Interviewer: The target is a DUF7079 family protein from Burkholderia sp. Ac-20379, with this sequence: MRSARSGGLSDLNTPMNTATREFVWAIMSEFFVDTEIDYDAEAAKLARFPEDALRTIFFEDVAPVCGPNLLTPIPPIWLGFDTRALVAAIHLQRAKCERSLTSRLRHRAAVCYYRLRLGGVWKDVAAALERARPPAP

The starting minibinder is: SYKKLKKKKLLTKKEVEILKKGLESDDDEEFEKAKEEFYKIFRKKAKNLKEIRKHIDYKFKAYETGLISKESFRLVLLHIVDLFSN

Predicted complex (target, then binder):
């Protein structure tokens, strides 16, 4: 079983500390609102981070909490996610997975589901990340 | 589906009037009463609309845990009322 952090500096799967991950979580939640999403504005805030790490965080941390908001037959209007509550919910999810095999298996199944259902959203995010990284015009 | 839901008029005019009045109220007690009435009505009338029930349950839990604001939650509930009104 692979952890998000192994405790060594040679761990290529964990490029961010906790505070940085929490910042990324908050920005990424903006891709899950029901209103018009400014992909370029939000992606610009994330462009300095490796795309592969961002993709993992998107599907494994944020989508299980925020993804249901996008999977409704009703396009409601709302003002975004509360940052403190979002961060707390993601930490709780991660803590449950660390203490329970059953929770880990359910989370892995949910991640697979969101990779299928929200792959199009991720493609839009990734395209915006690519636009935010181009060399000088 | 979303288009089929737009054609479904689950709520009577009286229910729409009562729910909108309470959901739009600045009085926390009136809002809470309307929130509970909303849940009661939709639990009964939308029992065969699995996706709508899941969405309502998600939004109620999100509000209860602070993930979304009261204002955002109010707008969601009002939107749902509009979708099912005459």
């Amino acid at each position: 079983m692979r952890s998000a952090r192994s405790g060594g500096l040679s761990d290529l799967n964990t490029p961010m500390n906790t505070a940085t991950r929490e910042f990324v979580w908050a920005i990424m939640s903006e891709f899950f609102v029901d209103t018009e999403i400014d992909y370029d504005a939000e992606a610009a805030k994330l462009a300095r981070f490796p795309e592969d790490a961002l993709r993992t965080i998107f599907f494994e941390d944020v989508a299980p909490v925020c993804g249901p908001n996008l999977l409704t037959p009703i396009p409601p209007i709302w003002l975004g996610f509360d940052t403190r509550a979002l961060v707390a919910a993601i930490h709780l999810q991660r803590a449950k997975c660390e203490r329970s095999l059953t929770s880990r298996l359910r989370h892995r199944a949910a991640v697979c589901y969101y990779r299928l259902r929200l792959g199009g959203v991720w493609k839009d995010v990734a395209a915006a990340l690519e636009r935010a990284r181009p060399p000088a015009p | 589906s979303y288009k089929k839901l737009k054609k479904k008029k689950l709520l009577t005019k009286k229910e729409v009037e009562i729910l909108k009045k309470g959901l739009e109220s600045d009085d926390d007690e009136e809002f809470e009463k309307a929130k509970e009435e909303f849940y009661k009505i939709f639990r009964k009338k939308a029992k065969n609309l699995k996706e709508i029930r899941k969405h309502i349950d998600y939004k109620f839990k999100a509000y209860e845990t602070g993930l979304i604001s009261k204002e955002s939650f109010r707008l969601v509930l009002l939107h749902i009322v509009d979708l099912f009104s005459n």

Designer: All the structures and binding changes we discuss come from computation, not measurement.

Interviewer: The first trial pairs K59H with I80V. Binder K59 forms a salt bridge with target D34 and a hydrogen bond with N69, while binder I80 rests against target I74. What happens?

Designer: The pair is predicted to weaken binding, and no reliable pose emerges. Losing the charge pairing or shortening the hydrophobic side chain could be responsible. The starting design remains the reference.

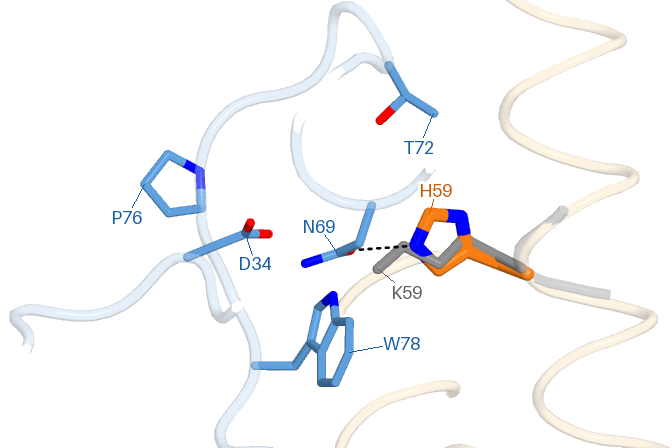
K59H near target D34, N69 and W78, with the old side chain gray, the new one orange and target residues blue. Only one of the repeated predictions is pictured each time, with dashes for its possible hydrogen bonds; the text goes by what most predictions agree on, which may be fewer bonds.

Interviewer: What about K59Y alone, replacing that same link to target D34 and N69?

Designer: It is predicted to boost binding greatly and becomes the reference. Y59 keeps the N69 hydrogen bond without the salt bridge, and binder I68 gains contact with target F81. A ring with a polar tip may suit this largely nonpolar loop better than a charge.

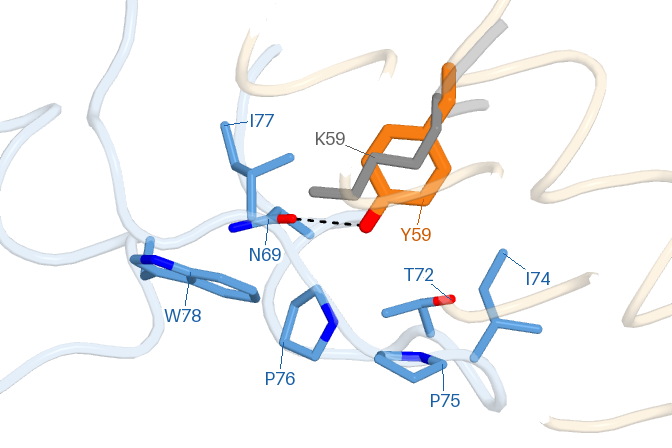
K59Y beside target N69, T72 and W78.

Interviewer: Next is Y58Q. Binder Y58 hydrogen-bonds to the backbone of target V65 and lies against P68.

Designer: That ranks far lower, with no trustworthy pose. Glutamine can form hydrogen bonds, but probably lacks the reach and flat surface to do both jobs.

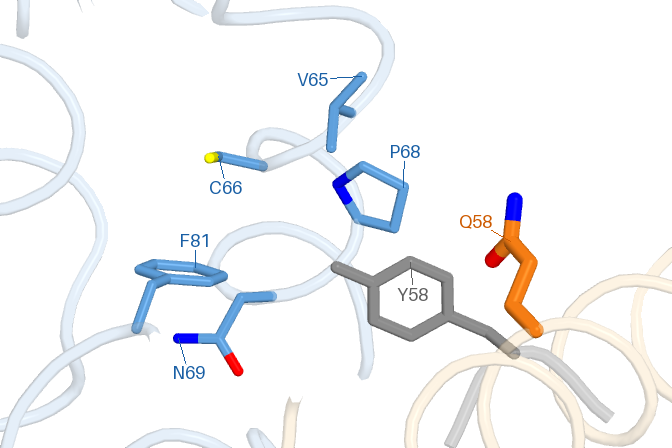
Y58Q with target V65, P68 and N69.

Interviewer: And I52V with H79N? Binder I52 contacts target I74, and binder H79 only grazes target P75.

Designer: They come out ahead in the prediction, so both enter the reference. V52 just brushes P73, while N79 hydrogen-bonds to the P75 backbone. Binder K4 and H55 gain hydrogen bonds to the backbone of target T72 and P68, respectively. Smaller side chains may let the loop settle closer, but neither substitution can be credited alone.

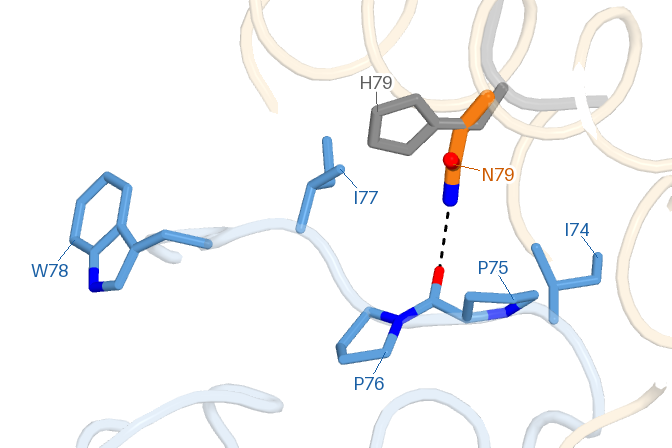
H79N next to target P75, P76 and I77.

Interviewer: Now take H55E with Y59R. Binder H55 hydrogen-bonds to the backbone at target P68, L71 and T72 and also touches P73. Binder Y59 bonds to target N69.

Designer: The prediction puts this far behind. E55 lies along T72 to I74, bonding to the I74 backbone, and R59 keeps the N69 bond. However, binder Y2, K4 and L5 lose links to target L71, T72 and P73. The new charges may unsettle this loop, though their effects can't be separated.

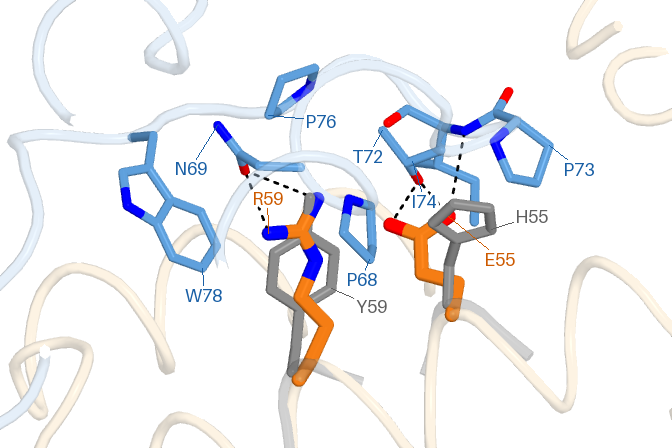
H55E and Y59R among target P68, N69, T72 and I74.

Interviewer: How does L67P fare? Binder L67 nestles against target V65, F81 and L86, and its backbone hydrogen-bonds to that of D82.

Designer: It is predicted to be very harmful, and its placement is uncertain. Proline has no backbone NH to donate and reaches less far, so it likely compromises both the bond and the hydrophobic fit.

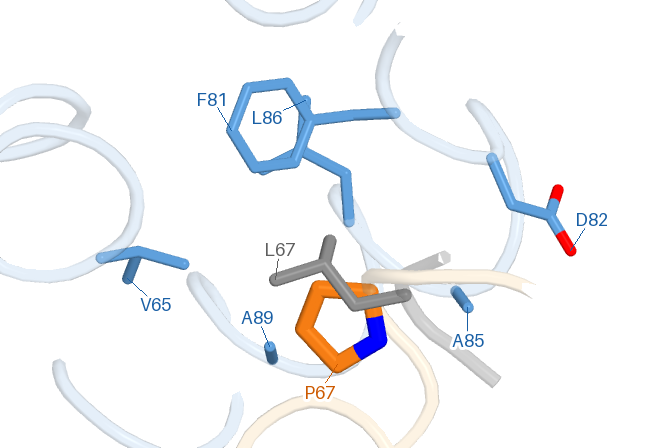
L67P facing target V65, F81, D82 and L86.

Interviewer: Then Y58N with T65H? Binder Y58 meets target V65, P68 and N69, whereas binder T65 hardly reaches target A85.

Designer: This variant ranks much lower and has no dependable pose. Losing the tyrosine would fit the Y58Q result, although the histidine could contribute.

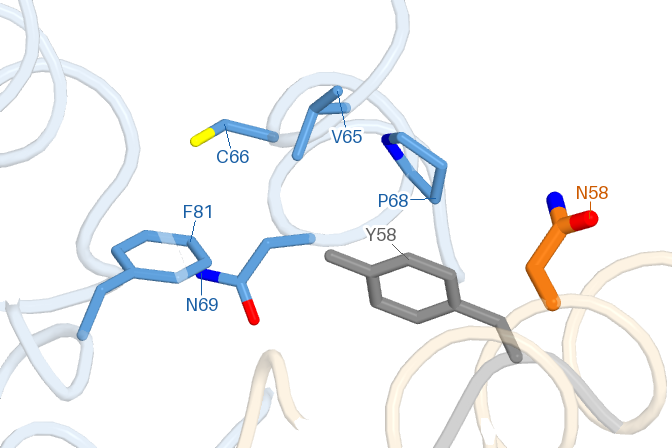
Y58N near target V65, P68 and N69.

Interviewer: What does H55S do? It replaces the binder histidine that touches target P68 and L71 through P73.

Designer: It is predicted to strengthen binding, and the reference takes it on. S55 keeps just a hydrogen bond to T72. Fewer contacts don't explain a gain, but perhaps the histidine crowds the loop where a small polar residue fits comfortably.

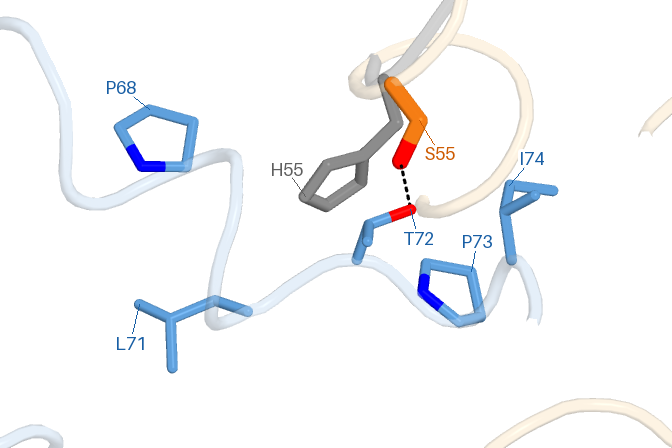
H55S alongside target P68, L71, T72 and P73.

Interviewer: Consider Y58M with S72F. Binder Y58 still holds target V65, P68 and N69, and binder S72 skims target L79.

Designer: Predicted binding drops sharply, with no convincing pose. Methionine is hydrophobic but cannot replace tyrosine's hydrogen bond to V65. The bulky phenylalanine might also interfere.

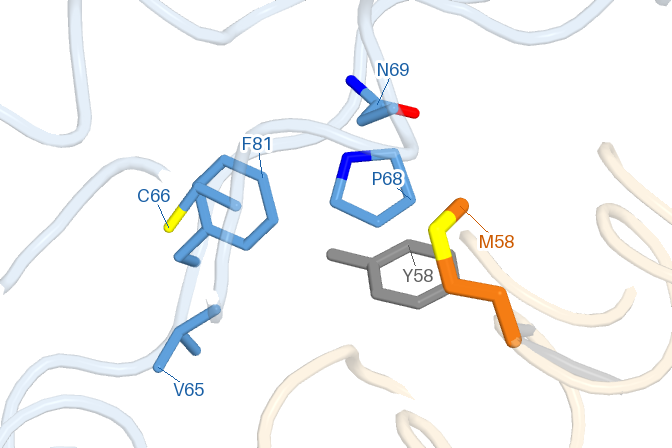
Y58M overlaid on the reference pose, with target V65, P68 and N69.

Interviewer: What about Y59D with L67R? Binder Y59 bonds to target N69 and now leans on L79 too. Binder L67 sits against target V65, F81 and L86.

Designer: They come out far behind in the prediction, without a credible pose. Both put charges against nonpolar surfaces, which is probably costly, and either could be enough.

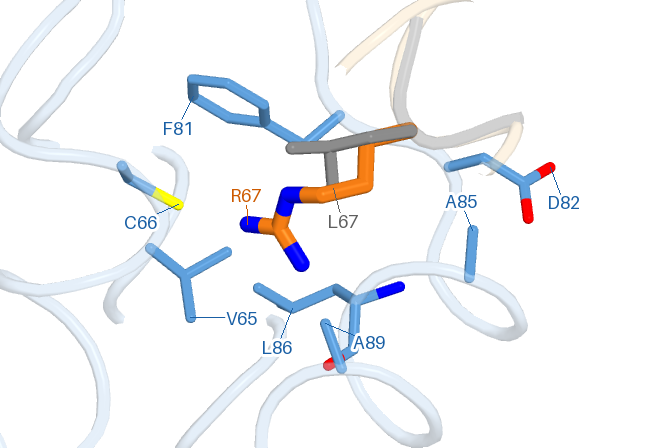
L67R overlaid on the reference pose, with target V65, F81, D82 and L86.

Interviewer: And L67K with L83I? Binder L67 covers that same patch, and binder L83 touches target P75.

Designer: The pair is predicted to diminish binding severely, and the pose is again unresolved. Lysine likely suits the greasy patch poorly, though isoleucine's different branching may matter too.

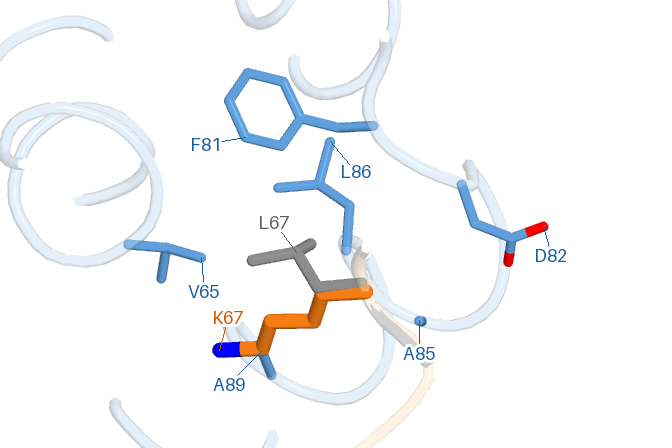
L67K overlaid on the reference pose, with target V65, F81 and L86.

Interviewer: Next comes N79F. Binder N79 hydrogen-bonds to the backbone of target P75 and contacts I77.

Designer: It ranks far lower. F79 settles on I74 and P75, but the binder shifts. Its Y2 leaves target L71, and its K4 loses a salt bridge to D34 and the bond to T72. The ring may be too large for the existing fit.

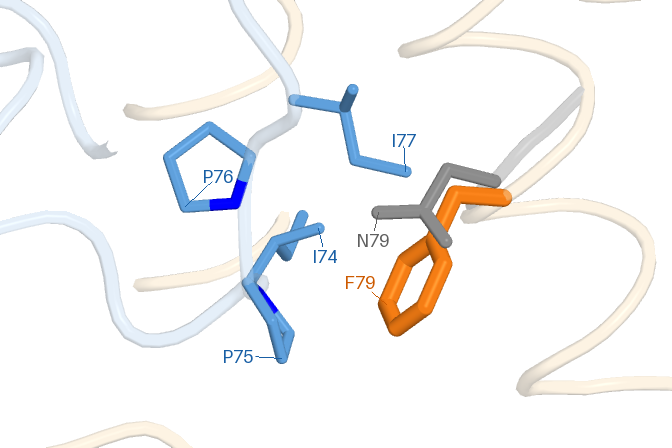
N79F beside target I74, P75 and I77.

Interviewer: How about Y2W? In the reference, binder Y2 rests on target L70, L71 and R117.

Designer: That is predicted to be harmful. W2 lies on P73, I74 and P75 instead, while binder K4 loses target D34, T72 and P73. Binder Y59 gains contact with T72, but the larger ring seems to rearrange the binder's N-terminus at a net cost.

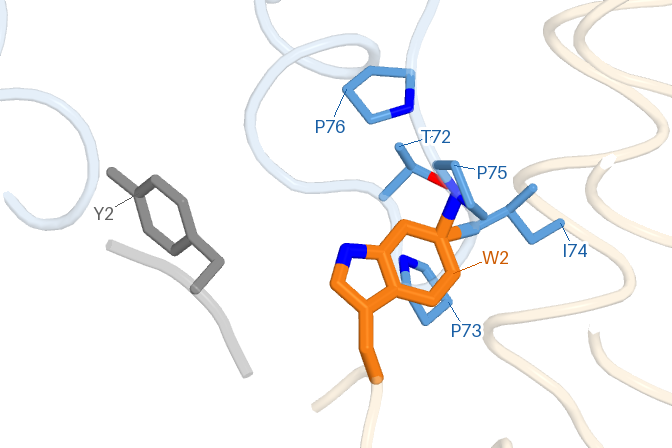
Y2W with the reference overlaid on the new pose, near target P73, I74 and P75.

Interviewer: What of Y58F with Y59I? Those binder tyrosines hydrogen-bond to the target's V65 backbone and N69, respectively, and pack around N69.

Designer: Together they are predicted to weaken binding greatly. Both bonds disappear and the pose moves. F58 touches P68, N69, P76 and I77, I59 touches I74 and P76, and binder Y2 and K4 lose contacts. The hydroxyls may help position the binder, though this doesn't isolate either one.

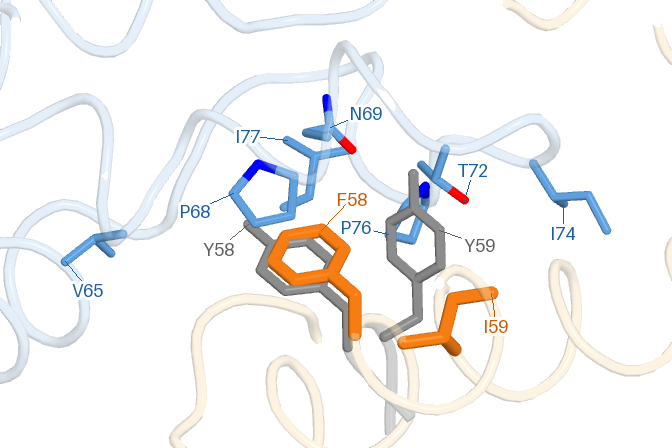
Y58F and Y59I with target V65, P68, N69 and P76.

Interviewer: And N79G, removing the binder side chain that meets target P75 and I77?

Designer: It is predicted to be harmless, ranking about level, so the reference keeps N79. Glycine has only a glancing contact with I77. The P75 hydrogen bond therefore looks dispensable, and avoiding bulk may matter more.

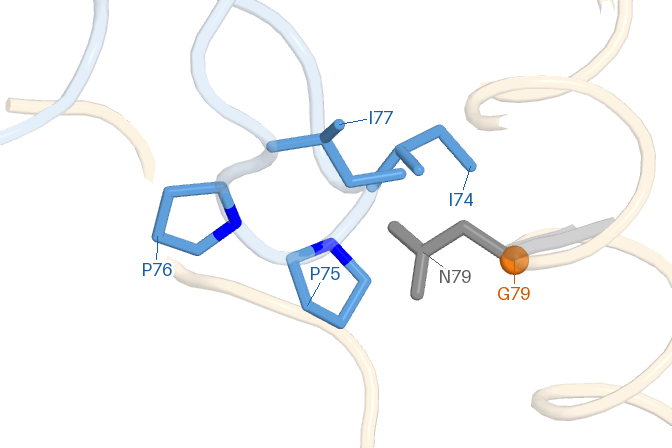
N79G near target P75 and I77.

Interviewer: What happens with L5F and E51A? Both binder residues touch target P73, and L5 also forms a backbone-to-backbone hydrogen bond with it.

Designer: They come out behind in the prediction. Both still touch P73, but the backbone bond is gone. Binder S55 and Y59 gain contact with target I74, while Y2 loses L71 and K4 loses D34 and T72. The N-terminus seems disturbed, and either substitution could be the cause.

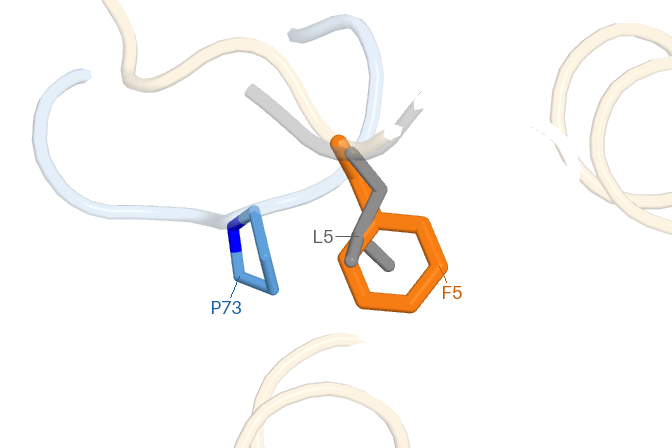
L5F against target P73.

Interviewer: So which design is best overall?

Designer: The one carrying I52V, H55S, K59Y and H79N. It ranks far above the start, with a confidently predicted interface: SYKKLKKKKLLTKKEVEILKKGLESDDDEEFEKAKEEFYKIFRKKAKNLKEVRKSIDYYFKAYETGLISKESFRLVLLNIVDLFSN

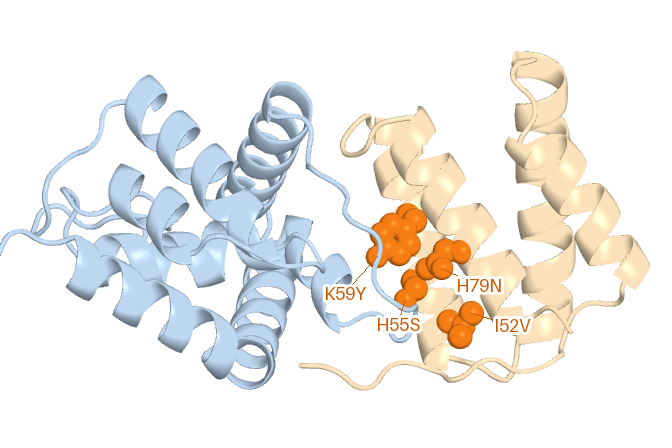
The final complex, with the target pale blue, the binder pale orange and the changed side chains as orange spheres.

Interviewer: What does this target want from a binder?

Designer: The predictions favor hydrophobic packing combined with well-placed hydrogen bonds. At the center are binder Y58, reaching the target's V65 backbone over P68, and Y59, meeting N69 and L79. Binder position 67 favors leucine against target V65, F81 and L86, with a backbone free to bond to D82.

Along the target's proline-rich loop, the predictions favor a small polar residue at binder position 55 and little bulk at 79. Binder I68, I80 and L83 add nonpolar contacts with target F81, I74 and P75, though none is tested alone. Binder Y2, K4 and L5 hold target L71, D34 and P73, and several lower-ranking variants loosen that grip.

The predictions argue against replacing binder Y58, putting proline at 67, or placing larger rings at 2 and 79. Charges at 55, 59 and 67 also look unfavorable, although most of that evidence comes from paired substitutions.